# Mutating an antibody Fv against a Paenibacillus O-glycosyl hydrolase

An aspartate sits on a short loop between two strand segments of this Paenibacillus O-glycosyl hydrolase. The site around it mixes acidic and polar side chains with a nonpolar stretch of valine, methionine, alanine and proline.

Target sequence: MKRKQFVNFNTMSDASIQWNSINCAFTGTKNVKFRYALDKDTRYLDVYVNGEKVMSDAPFEATGSWGTWGETTVQLPFKSEVNTLKVVTTGTEGPNIDKITVSAQ

Starting Fv: VH: QVQLVQSGAEVKKPGASVKVSCKASGYNITVYSMNWMRQAPGQGLEWMGWIFHPMVKSKYADKFQGRVTFTLDTSISTAYMELSRLRSDDTAVYYCARIERSTGLSTDYWGQGTLVTVSS VL: DVVMTQSPLSLPVTLGQPASISCRSSQSVVDSSGNNWLHWYLQKPGQSPQLLIYKASNRASGVPDRFSGSGSGTDFTLKISRVEAEDVGVYYCMQRLHLPFTFGQGTKLEIK

Structure prediction before any mutation:
């Protein structure tokens, strides 16, 4: 089961991005696909779902330029109905994140 | 209190494989990466790579690429390192570690080490 | 790979005297926000390595204030203001910015 593609944003703080309205029909682990650009060097993000840290220092590898979009997918625990997802940089600027896509596992 | 407990010492012949276990307690191993290091007798430390379960990713140092595999069994909170086609220069103490990058209050947690001896 | 070069490799010291260990990296270990991803470890005899200094200059929890770290970019120094018997062991610098993560060769500190 796929979740609809959601929310374009074009400016990130160098600290965090939060998505507040992720609706899921059922509680469970979902695939979350990040579309992002990153010029060089791996950058690392902490990831929170519903206020709880679920990933520490998740690696986002370079896509080769700020104009080159890549994707990475993670598995995150969501609850039924409304969820929040937050990503936080760990001491560096983050990748430019275009959007996320949430889908059934 | 975070603790990493490794499997016991092993003696192997050249060409064999070894699988070292690292059981974690006091934290959720699916949130953090697990790193593997080794230290040959009388030598320094060498990073072998990490596994990051949530992204189904592993990174191996080039030296070990093709010979090492990291896995996790989340149901028993245990990480594994398997090194194949062993050579005598793979004789070392192998460590698992949770290494924190993010905040200024980070600390590391290291397993006690597992001696692997490769001899004819 | 980023090569980490420590000096000296052997450091005999008299109790109560200062000690200094140098670490040089073959590439900058500074991230885009200015953090130096250079850490110092102490491996006491028969033990696993323990984190001493992180990000060049920050003491890890429980580390005495006689230990200090300094430097930036490619050149880093660990200092012990007054060496005590419990400081015996091998000191490693490690960089954690570039993959693969790499360690210096180690500096063996001994009481003479």
């Amino acid at each position: 089961m796929k979740r609809k593609q959601f929310v374009n944003f074009n400016t990130m703080s160098d600290a965090s991005i939060q998505w507040n309205s992720i609706n899921c029909a059922f509680t469970g682990t979902k695939n979350v696909k990040f579309r992002y650009a990153l010029d060089k060097d791996t950058r690392y993000l902490d990831v929170y779902v519903n206020g709880e840290k679920v990933m520490s220092d998740a690696p986002f590898e370079a896509t080769g330029s700020w104009g080159t979009w890549g994707e990475t997918t993670v598995q995150l625990p969501f609850k039924s109905e409304v969820n929040t997802l937050k990503v936080v940089t760990t001491g560096t600027e983050g990748p430019n994140i275009d959007k996320i896509t949430v889908s059934a596992q | 209190q975070v603790q990493l407990v490794q499997s016991g010492a092993e003696v192997k012949k050249p060409g064999a494989s070894v699988k070292v276990s690292c059981k974690a307690s006091g934290y959720n191993i699916t949130v953090y990466s697990m790193n593997w290091m080794r230290q040959a007798p009388g030598q320094g430390l060498e990073w072998m790579g990490w596994i990051f379960h949530p992204m189904v990713k592993s990174k191996y140092a080039d030296k070990f690429q093709g010979r090492v595999t990291f896995t996790l069994d989340t149901s028993i909170s245990t990480a594994y390192m398997e090194l194949s086609r062993l050579r005598s220069d793979d004789t070392a103490v192998y460590y698992c570690a949770r290494i924190e990058r993010s905040t200024g209050l980070s600390t590391d947690y290291w397993g006690q080490g597992t001696l692997v001896t490769v001899s004819s | 790979d980023v090569v980490m070069t420590q000096s000296p490799l052997s450091l005999p010291v008299t109790l109560g005297q200062p000690a200094s260990i140098s670490c040089r990296s073959s590439q900058s270990v500074v991230d885009s926000s200015g953090n130096n991803w250079l850490h110092w470890y102490l491996q006491k005899p028969g033990q696993s390595p323990q984190l001493l200094i992180y990000k060049a200059s920050n003491r890890a929890s429980g580390v005495p204030d006689r230990f200090s770290g300094s430097g930036s970019g490619t050149d880093f120094t660990l200092k012990i203001s007054r060496v005590e018997a419990e400081d015996v062991g091998v000191y490693y610098c490690m960089q954690r910015l570039h993959l693969p993560f790499t360690f210096g060769q180690g500096t063996k500190l001994e009481i003479k």

All structures and binding effects here come from computation rather than measurement. Binder residues carry the label VH or VL, and unlabelled residues belong to the target. Numbering is sequential along each chain and follows no antibody scheme.

At the start, CDR-H1 lies along Lys53 to Ser56, CDR-H2 covers Met55, Ala58 and Pro59, and CDR-H3 meets the loop aspartate, Asp57.

## Trial 1: VH Val31Phe and VL Ser33Asn

This pair likely makes the Fv a looser binder than the start, which remains the running best. VH Val31 rests against Lys53, Val54 and Met55, whereas phenylalanine keeps only Val54 and the backbone hydrogen bond to Ser56. VL Asn33, in CDR-L1, sits more closely against Thr92 and Glu93. The ring may fit the strand poorly, but either mutation could be responsible.

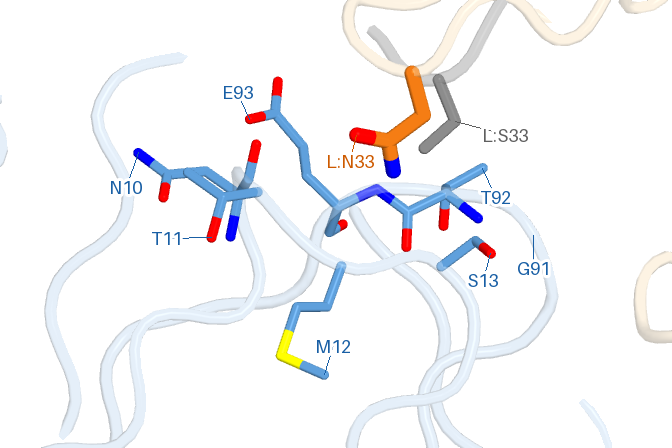
VL Ser33Asn near Gly91, Thr92 and Glu93, with the old side chain gray, the new one orange and target residues blue. In every panel, a dashed line is a polar contact in that particular model; a bond that most other predictions lack is treated as absent in the text.

## Trial 2: VH Thr107Phe

VH Thr107Phe is expected to improve binding and is carried forward. Neither side chain at this CDR-H3 position holds a steady target contact, but the pose shifts. VH Arg101 gains a salt bridge to Asp46 and VH Ile99 meets Asp57, while VH Met55 leaves Ala58 and Thr72. The benefit appears indirect, perhaps through reseating the loop.

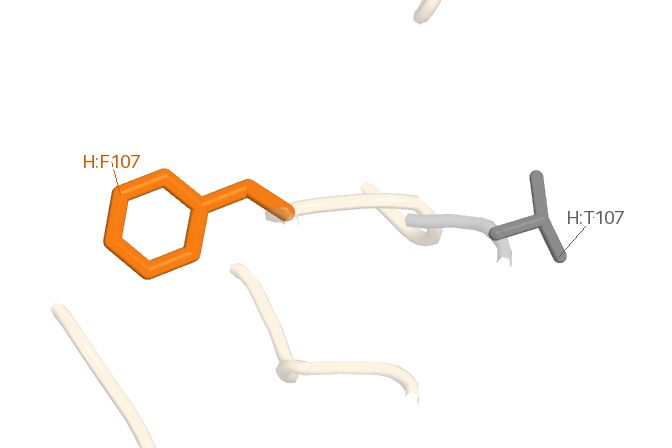
VH Thr107Phe, with the old binder overlaid on the new pose and no target residue close enough to draw.

## Trial 3: VL Trp37Phe

In silico, the VL Trp37Phe variant's affinity falls far below that of the running best. This framework tryptophan leans on Thr92, which the smaller ring apparently cannot reach. VH Ile99 also loses Asp57, suggesting that the indole helps support CDR-H3.

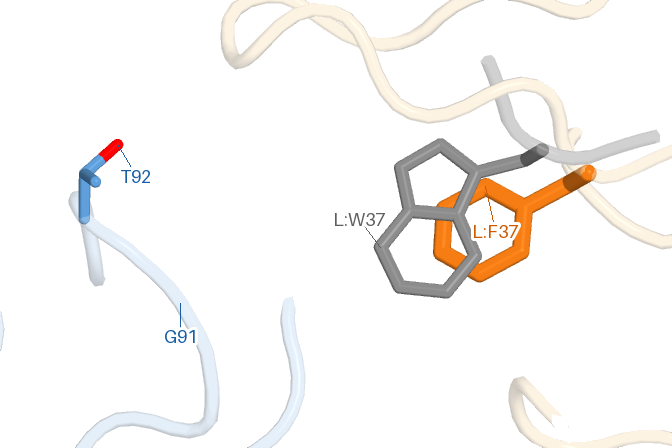
VL Trp37Phe beside Gly91 and Thr92.

## Trial 4: VH Asp108Ala

VH Asp108Ala likely makes the Fv a tighter binder than the running best, and it is kept. Neither residue at this CDR-H3 position steadily touches the target. Nearby, VH Arg101 settles against Asp57, although it loses a hydrogen bond to the Thr89 backbone and approaches the positive Lys53. Removing a negative charge plausibly suits a loop that faces aspartates.

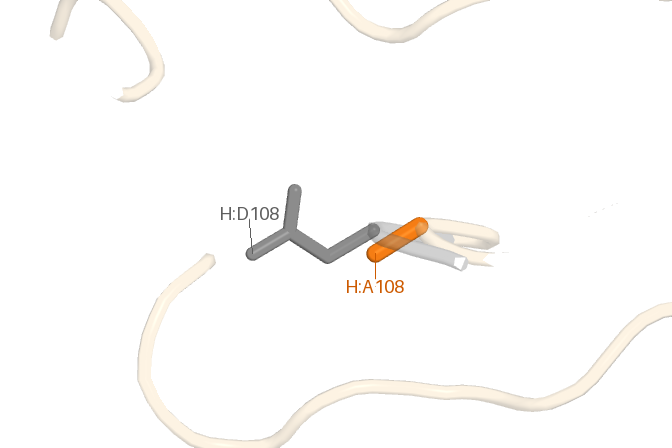
VH Asp108Ala, with no target residue near enough to show.

## Trial 5: VL Asp31Trp

VL Asp31Trp is expected to weaken binding greatly. The CDR-L1 aspartate only grazes Thr92, and with tryptophan the Fv cannot be placed reliably. The indole may be too bulky here, though there are no dependable contacts to confirm it.

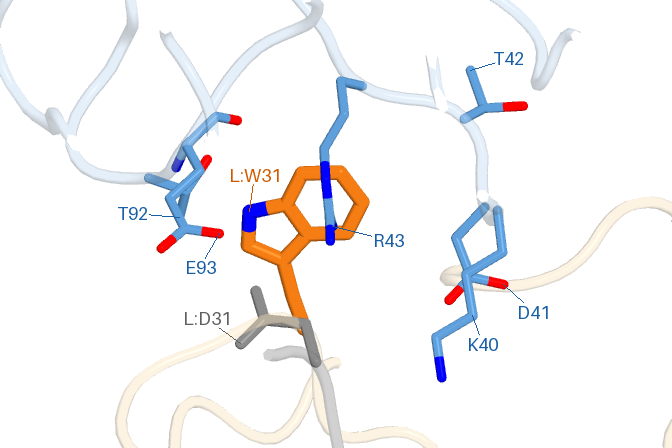
VL Asp31Trp overlaid on the earlier pose, near Asp41, Thr42 and Thr92.

## Trial 6: VH Pro54Leu

The VH Pro54Leu variant's computed affinity is on par with the running best, so proline stays. In CDR-H2, leucine trades contact with Leu76 for Val54 while keeping Met55 and the backbone hydrogen bond to Gln75. A bond between backbones needs no particular side chain, which may explain the tolerance.

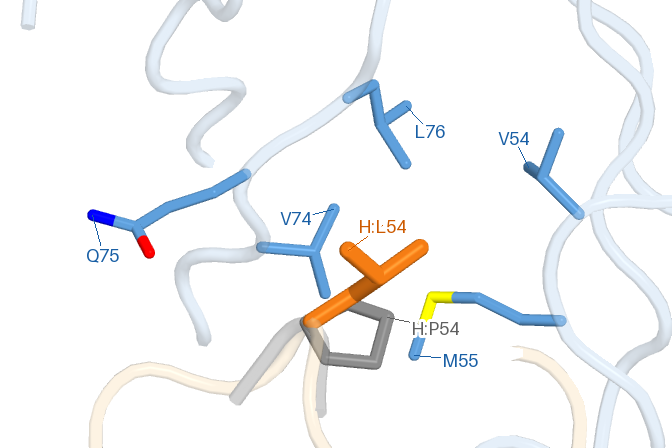
VH Pro54Leu among Val54, Met55, Gln75 and Leu76.

## Trial 7: VH Leu105Tyr

VH Leu105Tyr likely makes the Fv a far looser binder than the running best. The CDR-H3 leucine lies against Tyr44 and Asp57. Tyrosine gives up Tyr44, hydrogen bonds to Asp46 and reaches Thr90, while VH Arg101 loses its packing against Asp57 and Thr90. The larger ring seems to compete for the arginine's space, so a new hydrogen bond can come at a neighbour's expense.

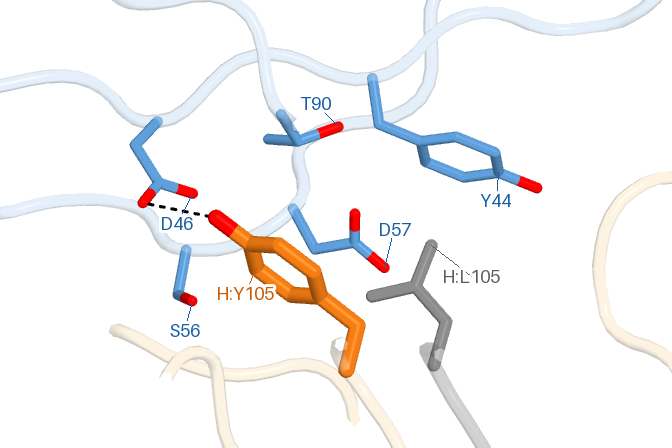
VH Leu105Tyr with Tyr44, Asp46, Asp57 and Thr90.

## Trial 8: VH Val31Glu

VH Val31Glu is expected to weaken binding severely. Valine fits against Lys53, Val54 and Met55, while the glutamate variant has no trustworthy pose. Despite the nearby lysine, a carboxylate probably pays too much to shed water against this partly nonpolar surface.

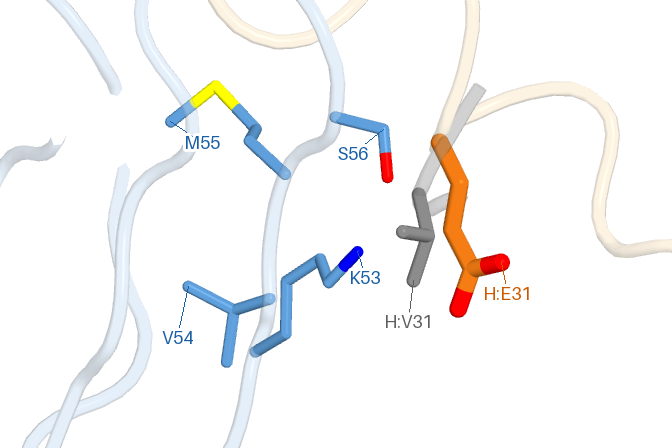
VH Val31Glu alongside Lys53, Val54, Met55 and Ser56.

## Trial 9: VL Ser32Ala

In silico, the VL Ser32Ala variant's affinity declines sharply relative to the running best. The CDR-L1 serine hydrogen bonds to Arg43 and Glu93, whereas alanine merely brushes Glu93. The two residues differ by just a hydroxyl, so its bonds appear to matter more than the polar contacts gained elsewhere.

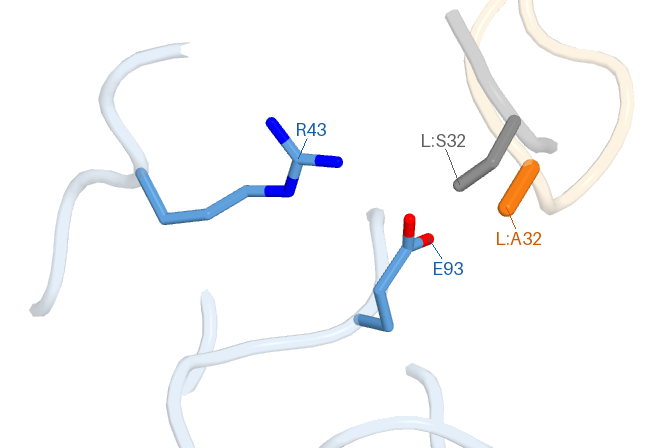
VL Ser32Ala with Arg43 and Glu93.

## Trial 10: VH Met55Val

VH Met55Val likely loosens binding relative to the running best. Both side chains touch Pro59 from CDR-H2, so the local contacts do not explain the result. Farther away, VH Ser33 gains hydrogen bonds to Asp57 while VH Arg101 and VH Leu105 stop packing against it, hinting at a costly rearrangement.

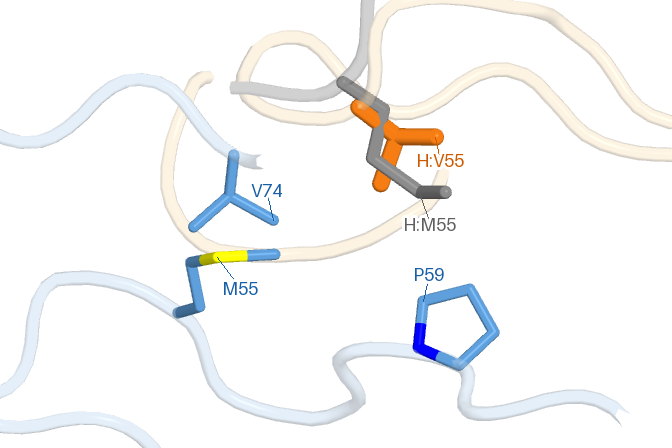
VH Met55Val near the target's Met55, Pro59 and Val74.

## Trial 11: VH Val31Ala and VH Arg101Trp

Together, these mutations are expected to weaken binding greatly. No reliable pose emerges. Alanine offers less surface to the strand than valine, and tryptophan cannot replace the arginine's salt bridges to Asp46 and Asp57. Both losses could matter, and this trial cannot separate them.

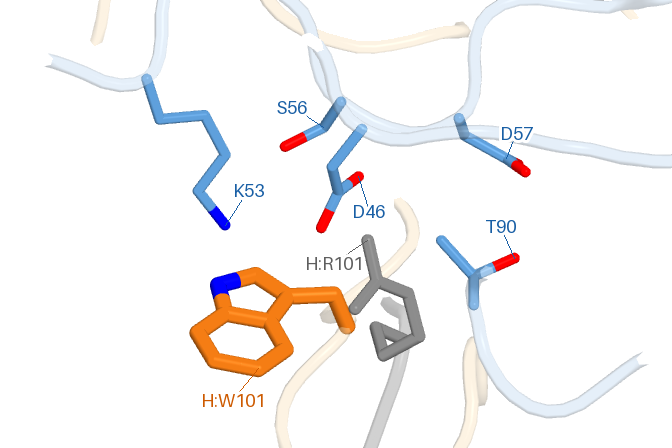
VH Arg101Trp with Asp46, Asp57 and Thr90.

## Trial 12: VH Val31Lys and VH Val56Ile

This double variant's modelled affinity declines relative to the running best. VH Lys31 forms a salt bridge with Glu52 but, of valine's packing partners, retains only Val54. In CDR-H2, VH Ile56 loses valine's faint touch on Gln75, and the backbone bond from VH Pro54 to Gln75 disappears. The new charge pairing apparently fails to compensate, though neither mutation is tested alone.

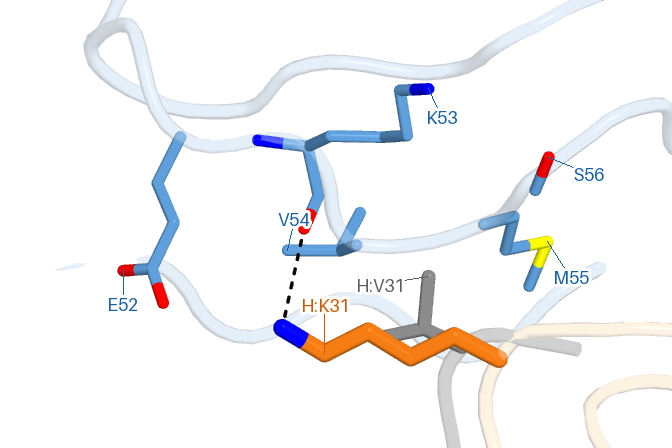
VH Val31Lys beside Glu52, Lys53, Val54 and Met55.

## Trial 13: VH Pro54Gln

VH Pro54Gln likely makes the Fv neither tighter nor looser than the running best, and it is not kept. Glutamine preserves proline's contacts with Met55, Leu76 and the Gln75 backbone. It adds a hydrogen bond to the Val54 backbone, while VH Val31 slips off Lys53. The position seems to accept polar and nonpolar side chains alike.

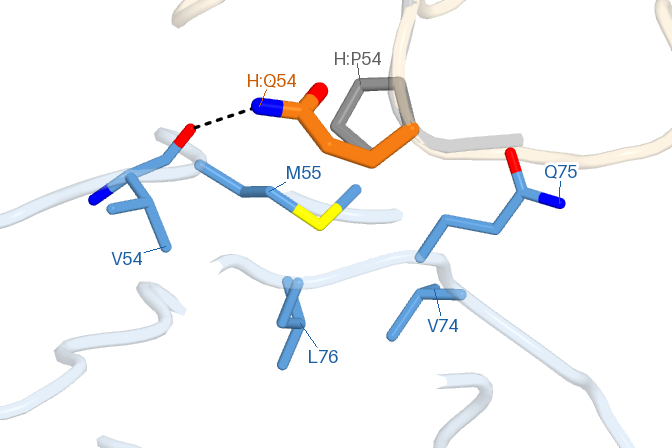
VH Pro54Gln among Val54, Met55, Gln75 and Leu76.

## Trial 14: VH Val31Glu and VH Phe52Gln

This pair is expected to weaken binding severely. VH Phe52, in CDR-H2, covers Met55, Ala58 and Pro59, a nonpolar patch that should suit glutamine less well. The variant cannot be placed with confidence, but VH Val31Glu does that alone, so the cost of losing the ring is unknown.

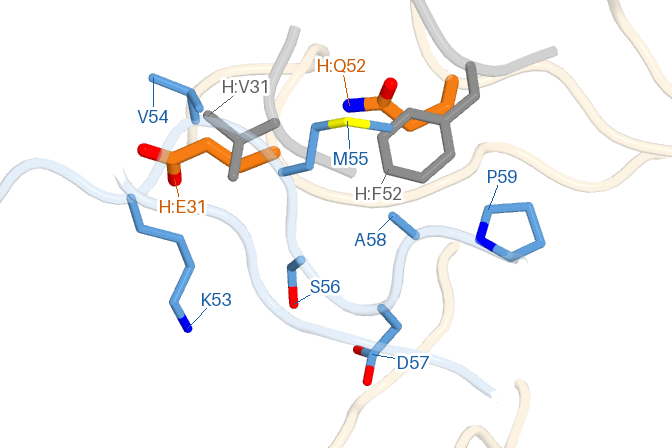
VH Phe52Gln and VH Val31Glu overlaid on the earlier pose, along Lys53 to Pro59.

## Trial 15: VL Phe101Thr

In silico, the VL Phe101Thr variant's affinity drops below that of the running best. The CDR-L3 phenylalanine skims Tyr44, while threonine makes no lasting contact. VL Arg96 also stops packing against Tyr44, and VL His98 loses its hydrogen bond to Asp41. The ring may help shape the loop.

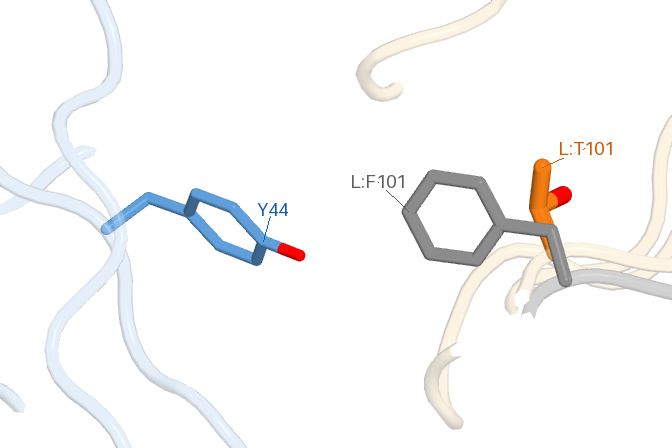
VL Phe101Thr near Tyr44.

## Trial 16: VH Arg101Lys

VH Arg101Lys likely makes the Fv a much looser binder than the running best. Arginine pairs with both Asp46 and Asp57, whereas lysine keeps Asp46 and the contact with Thr90 but loses Asp57. Charge alone seems insufficient, probably because the broad guanidinium group spans the aspartates better than a single amine.

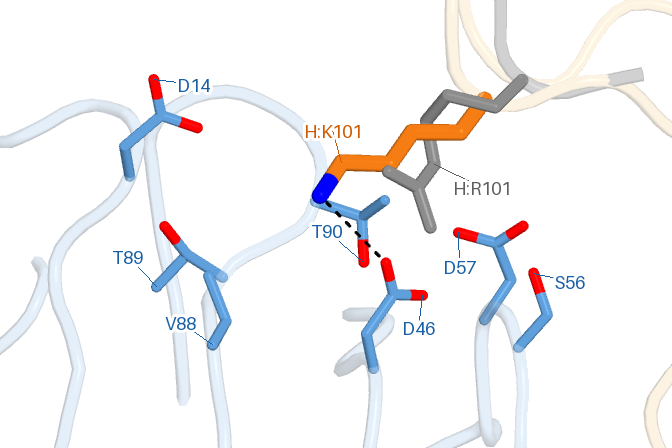
VH Arg101Lys with Asp46, Asp57 and Thr90.

## Trial 17: VL Asp31His and VL Phe101Tyr

These mutations are expected to improve binding, and both are kept. Where aspartate only grazes Thr92, VL His31 nestles against Asp41 and Thr92 and hydrogen bonds to the Thr42 backbone. VL Tyr101 still just skims Tyr44. The contacts point toward histidine, a modest ring that also removes a negative charge near Asp41, but the gain can be credited only to the pair.

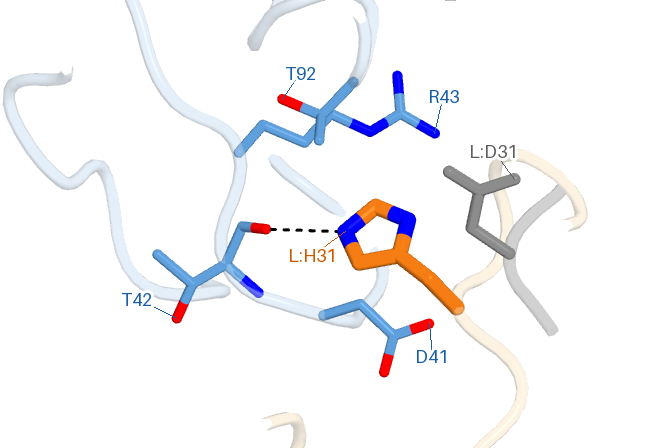
VL Asp31His with Asp41, Thr42, Arg43 and Thr92.

## The resulting design

The overall best carries VH Thr107Phe, VH Asp108Ala, VL Asp31His and VL Phe101Tyr. It is predicted to bind far better than the start, with a confidently modelled interface.

Final Fv: VH: QVQLVQSGAEVKKPGASVKVSCKASGYNITVYSMNWMRQAPGQGLEWMGWIFHPMVKSKYADKFQGRVTFTLDTSISTAYMELSRLRSDDTAVYYCARIERSTGLSFAYWGQGTLVTVSS VL: DVVMTQSPLSLPVTLGQPASISCRSSQSVVHSSGNNWLHWYLQKPGQSPQLLIYKASNRASGVPDRFSGSGSGTDFTLKISRVEAEDVGVYYCMQRLHLPYTFGQGTKLEIK

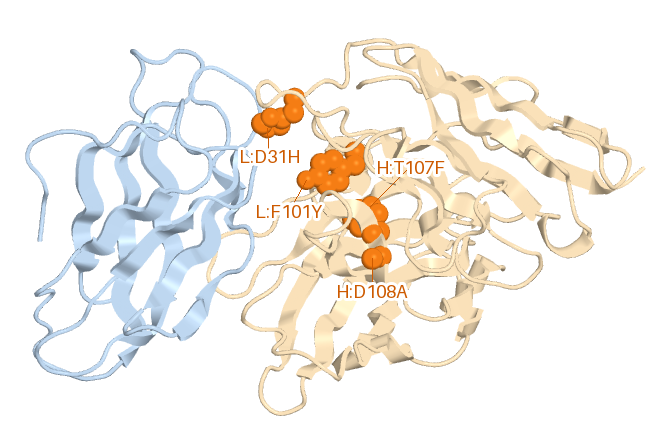
The whole final complex, with the target pale blue, the binder pale orange and side chains that differ from the start as orange spheres.

## What this target wants from a binder

At the acidic centre, the predictions favor arginine at VH 101, bridging Asp46 and Asp57, with leucine at VH 105 leaving it room. Along the strand they favor a compact, nonpolar valine at VH 31. VH Phe52 and VH Met55 cover the patch around Pro59, while VH 54 keeps its backbone bond with proline, leucine or glutamine.

On the light chain, they favor a hydroxyl at VL 32, tryptophan at VL 37 against Thr92, and histidine at VL 31 together with tyrosine at VL 101. Behind the interface, they prefer phenylalanine at VH 107 and alanine at VH 108.

They argue against glutamate at VH 31, lysine at VH 101, tyrosine at VH 105 and tryptophan at VL 31. They also disfavor the smaller side chains tried at VH 55, VL 32, VL 37 and VL 101, even where the substitution looks conservative.